# Reading a nanobody's grip on the toxin Doc

## How the starting design sits

The target is Doc, a bacterial toxin best known as half of a toxin–antitoxin pair. The binder is a nanobody, numbered here sequentially along its chain. No laboratory binding data stand behind what follows: the structures and the outcomes are all computed.

Target sequence: MTIYITETQAIFINETLIDMYSPNEQRGVKDTGLLQSAIYRPQQTVAQEDAYPTIFHKATALFESLAKNHAFYNANKRTALACLEMFLLYNEYELKMSEQESSDFTVNVVEQRLSFEEILKIIKENSSQLPSN

Starting binder sequence: EVQLVESGGGLVQAGGSLRLSCAASGFTLRLYVLTWYRQAPGKEREWVAAILFGRTTGYADSVKGRFTISRDNSKNTVYLQMNSLKPEDTAVYYCNVFRLSPDDTLLNYWGQGTQVTVSS

Predicted complex (target, then binder):
Amino acid sequence: MTIYITETQAIFINETLIDMYSPNEQRGVKDTGLLQSAIYRPQQTVAQEDAYPTIFHKATALFESLAKNHAFYNANKRTALACLEMFLLYNEYELKMSEQESSDFTVNVVEQRLSFEEILKIIKENSSQLPSN
Amino acid sequence: EVQLVESGGGLVQAGGSLRLSCAASGFTLRLYVLTWYRQAPGKEREWVAAILFGRTTGYADSVKGRFTISRDNSKNTVYLQMNSLKPEDTAVYYCNVFRLSPDDTLLNYWGQGTQVTVSS
């Protein structure tokens, strides 16, 4: 059963990141509708089937929308990446990218240099299943 | 029983180094934001450093470049490497770990603290 990120968790992550990196920047949700769109995208169905059938498809949908939608006043890129990491951990995967690799990846997504399928491939190839025992 | 236990504090001369550890038992740290705070005598508790789920770290300006936070999920432990210590770093250091669960419950735990004393 898939564990999804909530709006409250995304807001909490955004506030934590502003505290860490840019505490003088404006906090908060700029557009609630855009935030909700990003948060609920992984759960979308078409003809009563998941639009995003795997954990990695769901992770890609979440990450792409948070990175591009600009739902927060600040820290949108960092929030998208942290939410991606959290979603994968909830669902038994760990993202294995260096800080520089993940930063470059996020910028490429925001600048629309990568298709959904390319983002999916990068996430899948850089994710490791967590040890069960 | 849920516990966080800090260790590694002590007395050190200015310019020296210490490594603080905070080990969790009764729960796993993997999904928690891990932080260090400190409180000097007569002062308010202040944030020192944080590390999120992977490799994203943040530091207070007063310690940036001198302190390094890290996590080892296999040992269920967070570390604070403190280099180039100054008398101003003298404080009780606390680890604090927190997360929001999927049902929006804040889970928040504090250790008991470890004393760091930096002599001039």

In the model, the binder lies on a largely helical face of Doc. From CDR2, Leu52 packs on the target's Leu17 and Met20, while Phe53 reaches the target's Ile13, Met86 and Leu89. Framework Trp47 and CDR2's Ala50 also meet Met20. CDR1 contributes Arg30 and Leu31, both against the target's Leu89. CDR3 covers the other side, with Phe98, Leu100 and Leu106 on the target's Phe12 and Asp104 hydrogen-bonding to its Thr6 and Thr8. One feature looks awkward: the binder's Arg55 sits near the target's Lys96, and both are positively charged.

Each step below starts from the running best, which at first is this design. A variant replaces it only if it is predicted to bind better.

## Phe53 in CDR2 and Leu100 in CDR3

Problem: Step 1 makes the substitution F53L in CDR2. Phe53 packs on the target's Ile13, Met86 and Leu89. Does F53L weaken the interaction between the binder and the target?

Solution: Yes, it is predicted to weaken the interaction by a wide margin, so the starting design remains the running best. Leu53 still packs on the target's Met86 and Leu89 but loses Ile13. Leucine is smaller than phenylalanine and has no aromatic ring, so it probably fills this greasy site less completely.

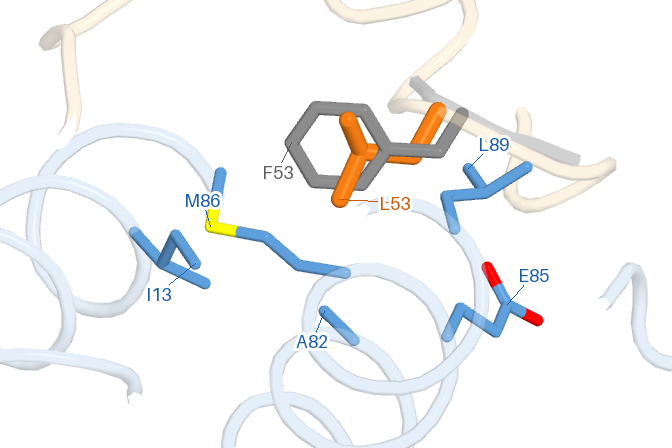
F53L in close-up, with the old side chain in gray, the new one in orange and the target's Ile13, Ala82, Glu85, Met86 and Leu89 in blue. Throughout, dashed lines are the polar contacts of just the one model drawn; the text goes by what most predictions agree on, which may be fewer bonds.

Problem: Step 2 makes L100Y in CDR3. Leu100 packs on the target's Thr8, Gln9 and Phe12, and its backbone hydrogen-bonds to Gln9 and Tyr90. Could you be kind and say whether after L100Y the binder attaches to the target better than before?

Solution: No, it is predicted to attach less well, and the substitution is dropped. Tyr100 keeps all the packing and the backbone bond to Tyr90, but the one to Gln9 disappears. Elsewhere, the binder's Phe53 gains the target's Ala82 while Arg30 loses Leu89. Tyrosine's extra bulk and polar hydroxyl may suit this spot poorly.

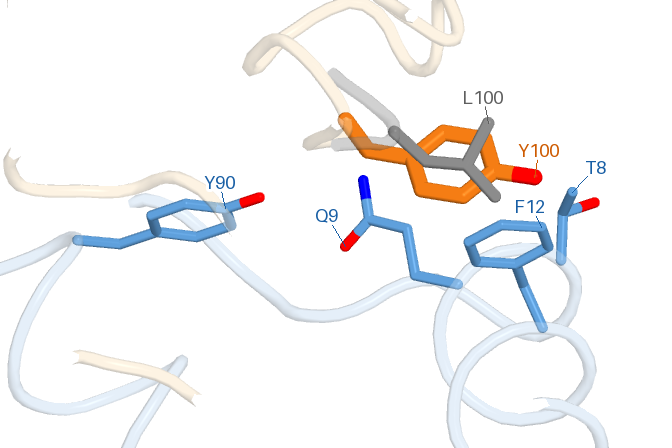
L100Y beside the target's Thr8, Gln9, Phe12 and Tyr90.

## Arg30 in CDR1, Ser101 and Phe98 in CDR3

Problem: Step 3 combines R30A in CDR1 with S101R in CDR3. Arg30 packs on the target's Leu89 and Leu130; Ser101 offers a backbone hydrogen bond to Gln9. Explain what R30A and S101R together do to the binding of the binder.

Solution: Together they are predicted to impair binding, and the running best stands. Ala30 only grazes Leu89, and Arg101 finds no lasting partner on the target, although the binder's Thr56 gains a hydrogen bond to Glu85. Alanine is probably too short to replace arginine's packing, but the pair was modelled together, so the blame cannot be divided.

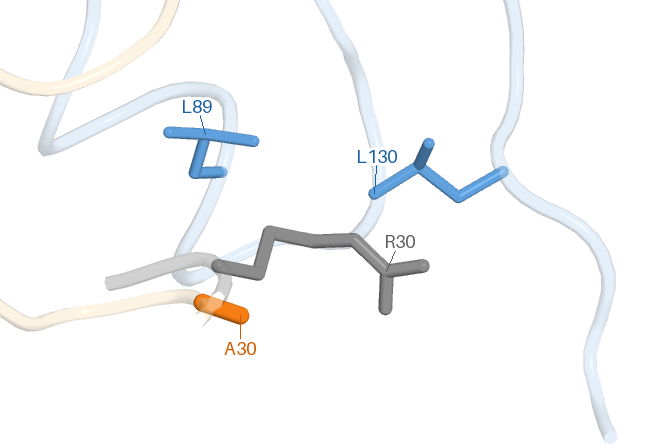
R30A, one of this step's two substitutions, near the target's Leu89 and Leu130.

Problem: Step 4 makes F98W in CDR3. Phe98 packs on the target's Phe12. Does F98W compromise recognition of the target?

Solution: Yes, recognition is predicted to be compromised, and Phe98 stays. The contacts do not explain this: Trp98 keeps Phe12 and adds the target's Thr16, and the binder's Thr56 gains a hydrogen bond to Glu85. Tryptophan's greater size may carry a cost that a contact list misses.

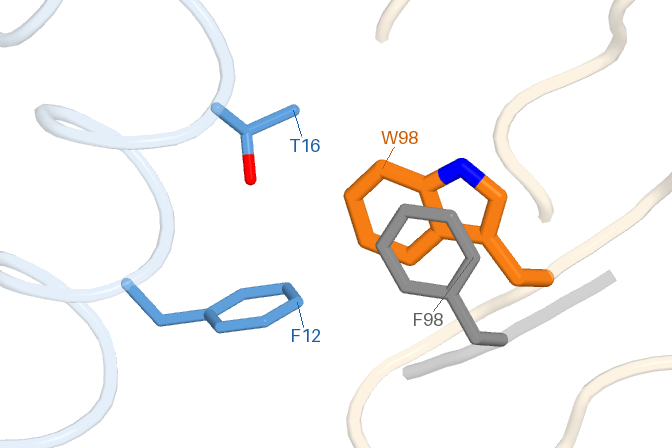
F98W with the target's Phe12 and Thr16.

## Thr57 in CDR2, Arg99 and Leu100 in CDR3

Problem: Step 5 makes T57N in CDR2. Thr57 gives a backbone hydrogen bond to the target's Tyr21. Would you be so kind as to tell me whether the T57N variant of this binder binds the target more tightly or more loosely than the running best does?

Solution: More loosely, unfortunately, according to the prediction, so Thr57 is retained. Asn57 turns to Glu99, packing on it and making its backbone hydrogen bond there instead. Thr56 picks up a backbone bond to Tyr21, Val33 packs on Met20 and Phe53 on Ala82. With so many contacts gained, the list offers no clear reason for the decline.

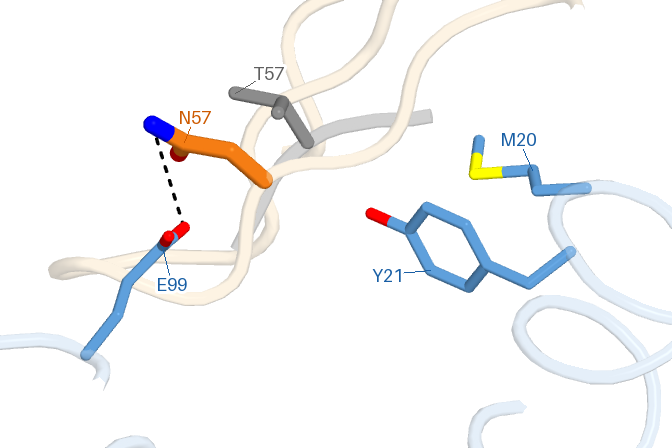
T57N near the target's Met20, Tyr21 and Glu99.

Problem: Step 6 pairs R99L with L100Q in CDR3. Arg99 only brushes the target's Tyr90, whereas Leu100 packs on Thr8, Gln9 and Phe12 and hydrogen-bonds through its backbone to Gln9 and Tyr90. Tag the R99L and L100Q variant with one of: better, worse, tie.

Solution: Worse, by prediction, and neither substitution is carried forward. Leu99 has no steady contact, and Gln100 is left with packing and a hydrogen bond on Gln9 alone. Nearby, the binder's Asp104 no longer packs on Thr8, though Leu106 now does; Val33 gains Phe12 and Trp47 gains Asp19. Putting a polar side chain where leucine met Phe12 is a plausible cause, but R99L came along with it.

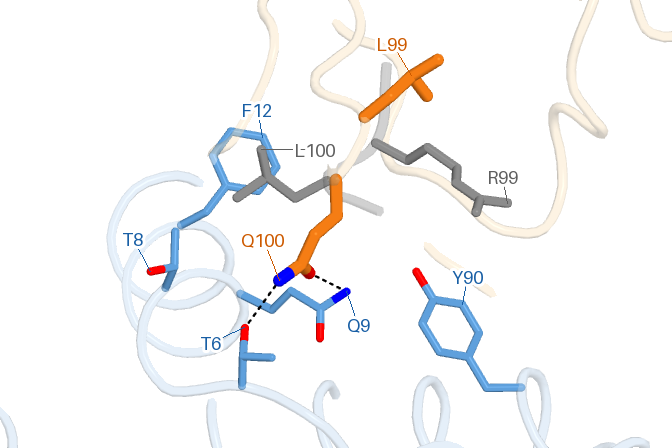
R99L and L100Q with the target's Thr6, Thr8, Gln9, Phe12 and Tyr90.

## Leu52 and Thr57 in CDR2

Problem: Step 7 makes L52G in CDR2. Leu52 packs on the target's Leu17 and Met20. Does L52G weaken the interaction between the binder and the target?

Solution: Yes, the interaction is predicted to be far weaker, and Leu52 remains. The model no longer settles on a trustworthy placement for the binder, so there are no new contacts to read. Glycine has no side chain to pack on Leu17 and Met20, which is the likely reason.

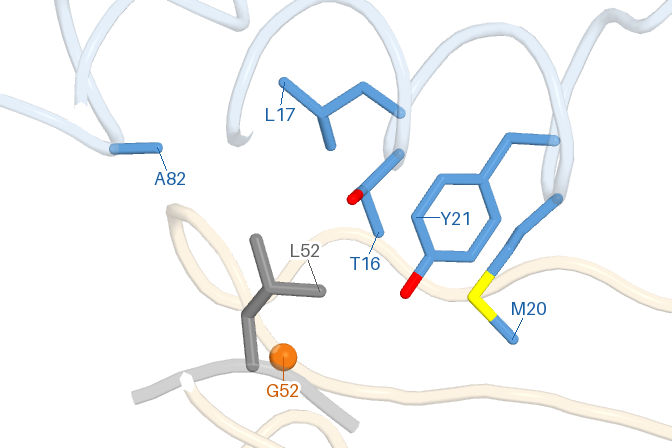
L52G near the target's Thr16, Leu17, Met20, Tyr21 and Ala82.

Problem: Step 8 returns to the backbone-bonding Thr57, beside the target's Tyr21, with T57F. Could you be kind and say whether after T57F the binder attaches to the target better than before?

Solution: No, it is expected to attach less well, and the running best is unchanged. Phe57 keeps the backbone bond to Tyr21. The binder's Arg55 even forms a salt bridge with Glu85, and Phe53 reaches Ala82, while Arg30 loses Leu89. These contacts do not account for the result. One hint is that the large, greasy ring shows no packing of its own on the target.

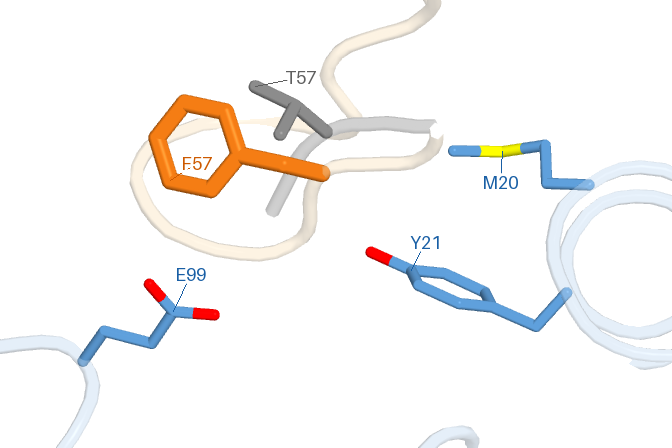
T57F with the target's Met20, Tyr21 and Glu99.

## Asp104 in CDR3, CDR1 and Leu100

Problem: Step 9 makes D104Y in CDR3. Asp104 hydrogen-bonds to the target's Thr6 and Thr8 and packs on Thr8. Explain what D104Y does to the binding of the binder.

Solution: It is predicted to impair binding severely, so Asp104 stays. No reliable arrangement of the complex emerges. Tyrosine is much larger than aspartate and lacks its negative charge, so it probably cannot take over the same role beside the two threonines.

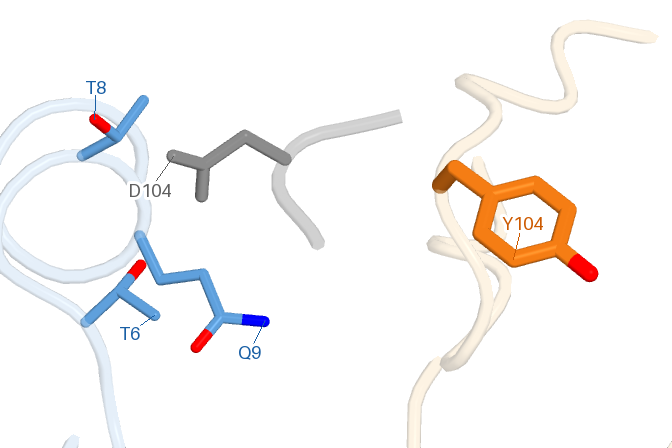
D104Y laid onto the earlier design's pose, near the target's Thr6, Thr8 and Gln9.

Problem: Step 10 makes R30F in CDR1. Arg30 packs on the target's Leu89 and Leu130. Does R30F compromise recognition of the target?

Solution: Yes, recognition is predicted to be badly compromised, and Arg30 is kept. The model gives no dependable pose. Phenylalanine might have been expected to suit two leucines, so the earlier contacts do not explain the size of the loss.

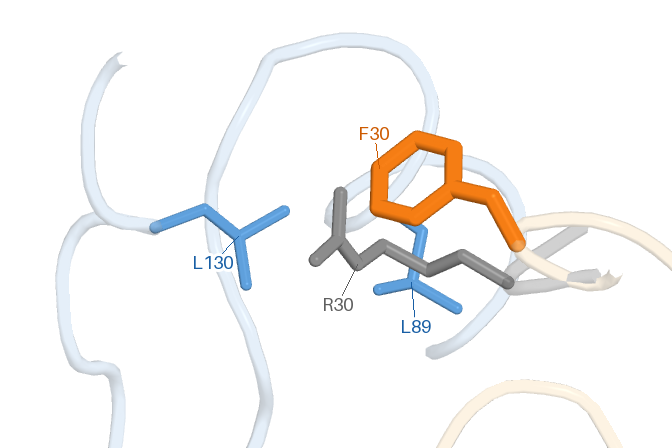
R30F beside the target's Leu89 and Leu130.

Problem: Step 11 makes L31I in CDR1. Leu31 packs on the target's Leu89 and Tyr90. Would you be so kind as to tell me whether the L31I variant of this binder binds the target more tightly or more loosely than the running best does?

Solution: More loosely, in the computed comparison, and the substitution is not kept. Ile31 packs on the same two residues, so the contacts are silent about why. Isoleucine is as greasy as leucine but differently branched, and that change of shape may matter.

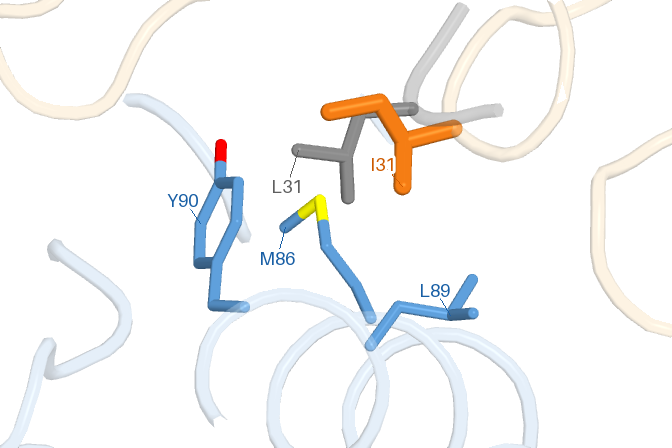
L31I with the target's Met86, Leu89 and Tyr90.

Problem: Step 12 makes L100S in CDR3, at the leucine that packs on the target's Thr8, Gln9 and Phe12 and hydrogen-bonds through its backbone to Gln9 and Tyr90. Tag the L100S variant with one of: better, worse, tie.

Solution: Worse, and by a large predicted margin, so Leu100 remains. The binder's placement becomes too uncertain to interpret. Serine is small and polar, and probably cannot replace leucine's greasy contact.

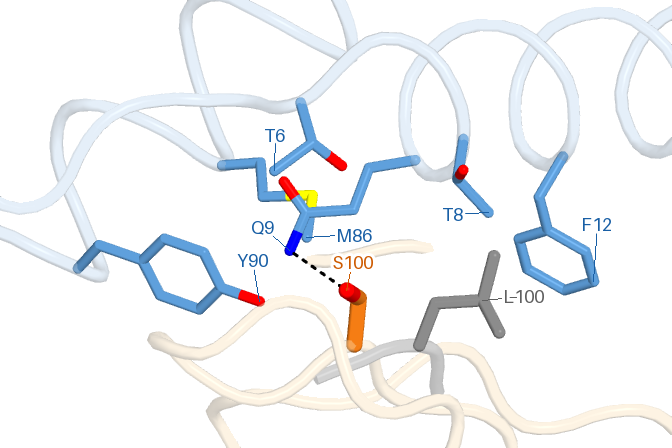
L100S near the target's Thr6, Thr8, Gln9, Phe12, Met86 and Tyr90.

## The CDR2 stretch from 52 to 57, with Ser101

Problem: Step 13 makes L52M in CDR2. Leu52 packs on the target's Leu17 and Met20. Does L52M weaken the interaction between the binder and the target?

Solution: No, the interaction is predicted to tighten, and L52M joins the running best. Met52 holds the same two residues, while the backbones of the binder's Gly54 and Thr57 gain hydrogen bonds to Glu85 and Glu99. Methionine is also greasy, but longer and more flexible, which may help it settle here.

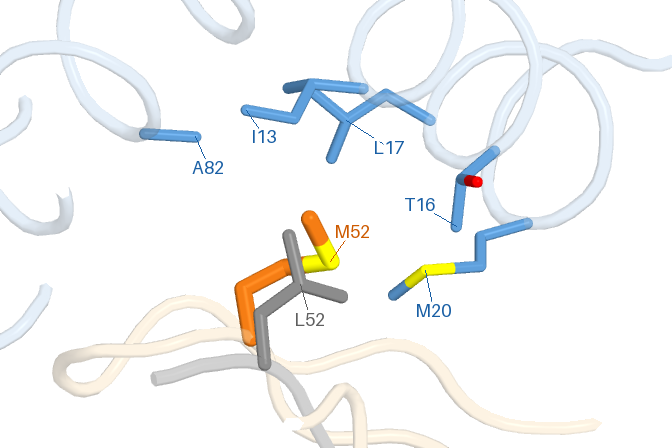
L52M with the target's Ile13, Thr16, Leu17, Met20 and Ala82.

Problem: Step 14 combines F53Y and T57I in CDR2. In the running best, Phe53 packs on the target's Ile13, Ala82, Met86 and Leu89; Thr57 hydrogen-bonds to Glu99 and, through its backbone, to Tyr21 and Glu99. Could you be kind and say whether after F53Y and T57I the binder attaches to the target better than before?

Solution: No, it is predicted to attach far less well, and both are discarded. Tyr53 gives up Ile13 and Ala82 and picks up Glu85. Ile57 keeps only the bond to Tyr21, and Gly54 loses Glu85. Arg55 does gain, packing on Glu85 and hydrogen-bonding to the backbone of Leu95 and Met97. Tyrosine's polar hydroxyl in a greasy site may contribute, but the two changes cannot be separated.

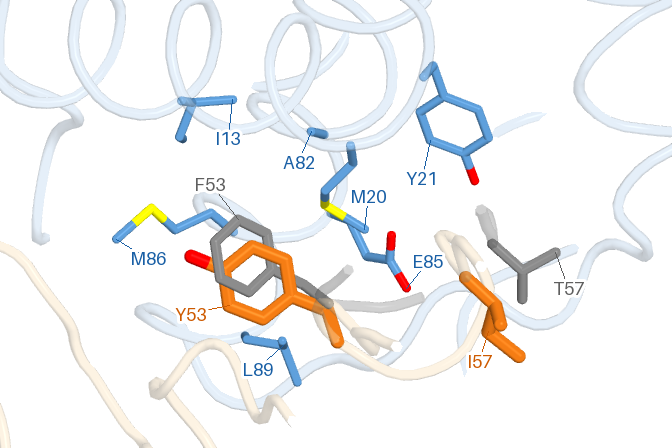
F53Y and T57I near the target's Ile13, Met20, Tyr21, Ala82, Glu85, Met86 and Leu89.

Problem: Step 15 makes T56L in CDR2. Thr56 packs on the target's Tyr21. Explain what T56L does to the binding of the binder.

Solution: It is predicted to enhance binding, and T56L is carried forward alongside L52M. Leu56 packs on the target's Leu17 and Ala82, Met52 adds Ile13, and Arg55 hydrogen-bonds to the backbone of Leu95 and Met97. In exchange, Phe53 loses Ile13 and Thr57 loses its bonds to Glu99. Leucine is larger and greasier than threonine, which probably suits Leu17 and Ala82.

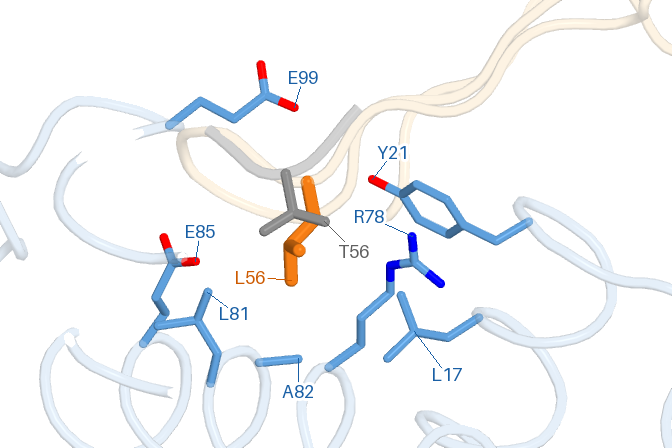
T56L with the target's Leu17, Tyr21, Arg78, Leu81, Ala82, Glu85 and Glu99.

Problem: Step 16 pairs T57K in CDR2 with S101T in CDR3. Thr57 now has just its backbone bond to the target's Tyr21, and Ser101 has a backbone bond to Gln9. Do T57K and S101T compromise recognition of the target?

Solution: No, recognition is predicted to improve, and both are adopted. Lys57 keeps the bond to Tyr21, while Thr101 only skims Gln9 and Tyr90. Arg99 gains a hydrogen bond to Tyr90, Leu100 regains its backbone bond to Gln9, and Pro102 packs on Gln9 but loses its backbone bond there. Asp104 loses hydrogen bonds to Thr6 and Gln9. Lysine's positive charge may be welcome near the acidic Glu99, though no direct bond appears and S101T could share the credit.

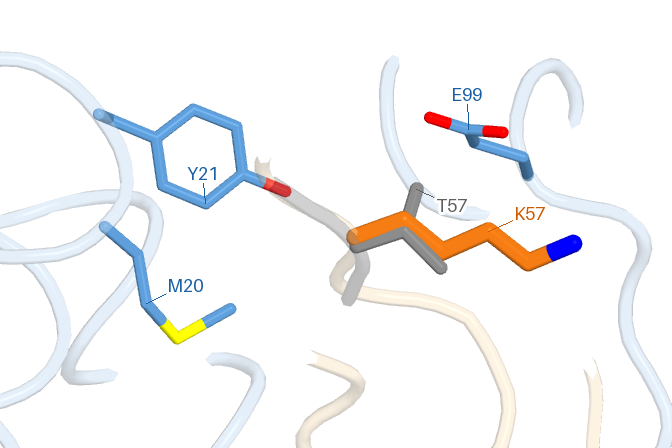
T57K near the target's Met20, Tyr21 and Glu99.

## The resulting design and what Doc wants from a binder

The overall best is the design from step 16, carrying L52M, T56L, T57K and S101T. It is predicted to bind far better than the starting design, with a confidently modelled interface.

Final binder sequence: EVQLVESGGGLVQAGGSLRLSCAASGFTLRLYVLTWYRQAPGKEREWVAAIMFGRLKGYADSVKGRFTISRDNSKNTVYLQMNSLKPEDTAVYYCNVFRLTPDDTLLNYWGQGTQVTVSS

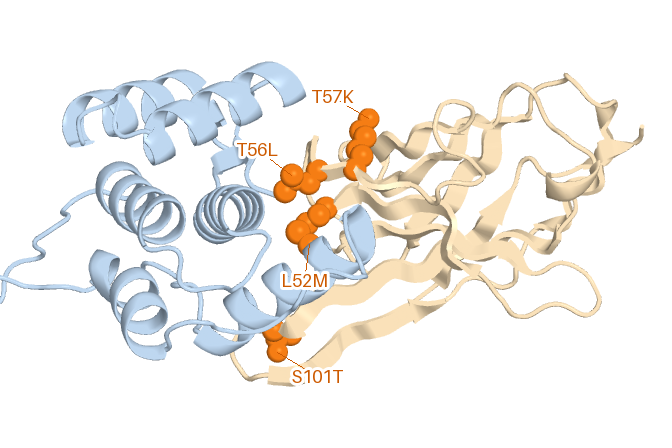
The whole final complex, with the target in pale blue, the binder in pale orange and the side chains that differ from the start as orange spheres.

The predictions favor a greasy CDR2 against Doc's helices. Position 52 wants a flexible, hydrophobic side chain: methionine is preferred to leucine, and glycine is strongly disfavored. Position 53 favors phenylalanine; leucine fares far worse, and so does tyrosine, though that was tried only alongside T57I. Leucine at 56 is preferred to threonine. In the final model, Arg55 forms a salt bridge with the target's Glu85 and hydrogen-bonds to the backbone of Leu95 and Met97, so a positive charge looks useful there, although no substitution tested it.

Position 57 is less clear. Asparagine and phenylalanine are each predicted to be worse than threonine, and isoleucine appears only in a losing pair. Lysine appears in a winning one, so it is promising but unproven by itself.

In CDR3, the predictions favor leucine at 100, facing Thr8, Gln9 and Phe12: tyrosine and serine both do worse, as does glutamine when joined by R99L. Phenylalanine is preferred to tryptophan at 98, and aspartate strongly to tyrosine at 104. In CDR1, they favor keeping Arg30 and Leu31, since even the mild change to isoleucine at 31 is predicted to cost binding. At 101, arginine sits in a losing pair and threonine in a winning one, so neither can be judged alone.

What to avoid, then, is trimming or adding polarity to the greasy contacts at 52, 53 and 100, and assuming that a bigger side chain or a longer list of contacts means a better predicted binder.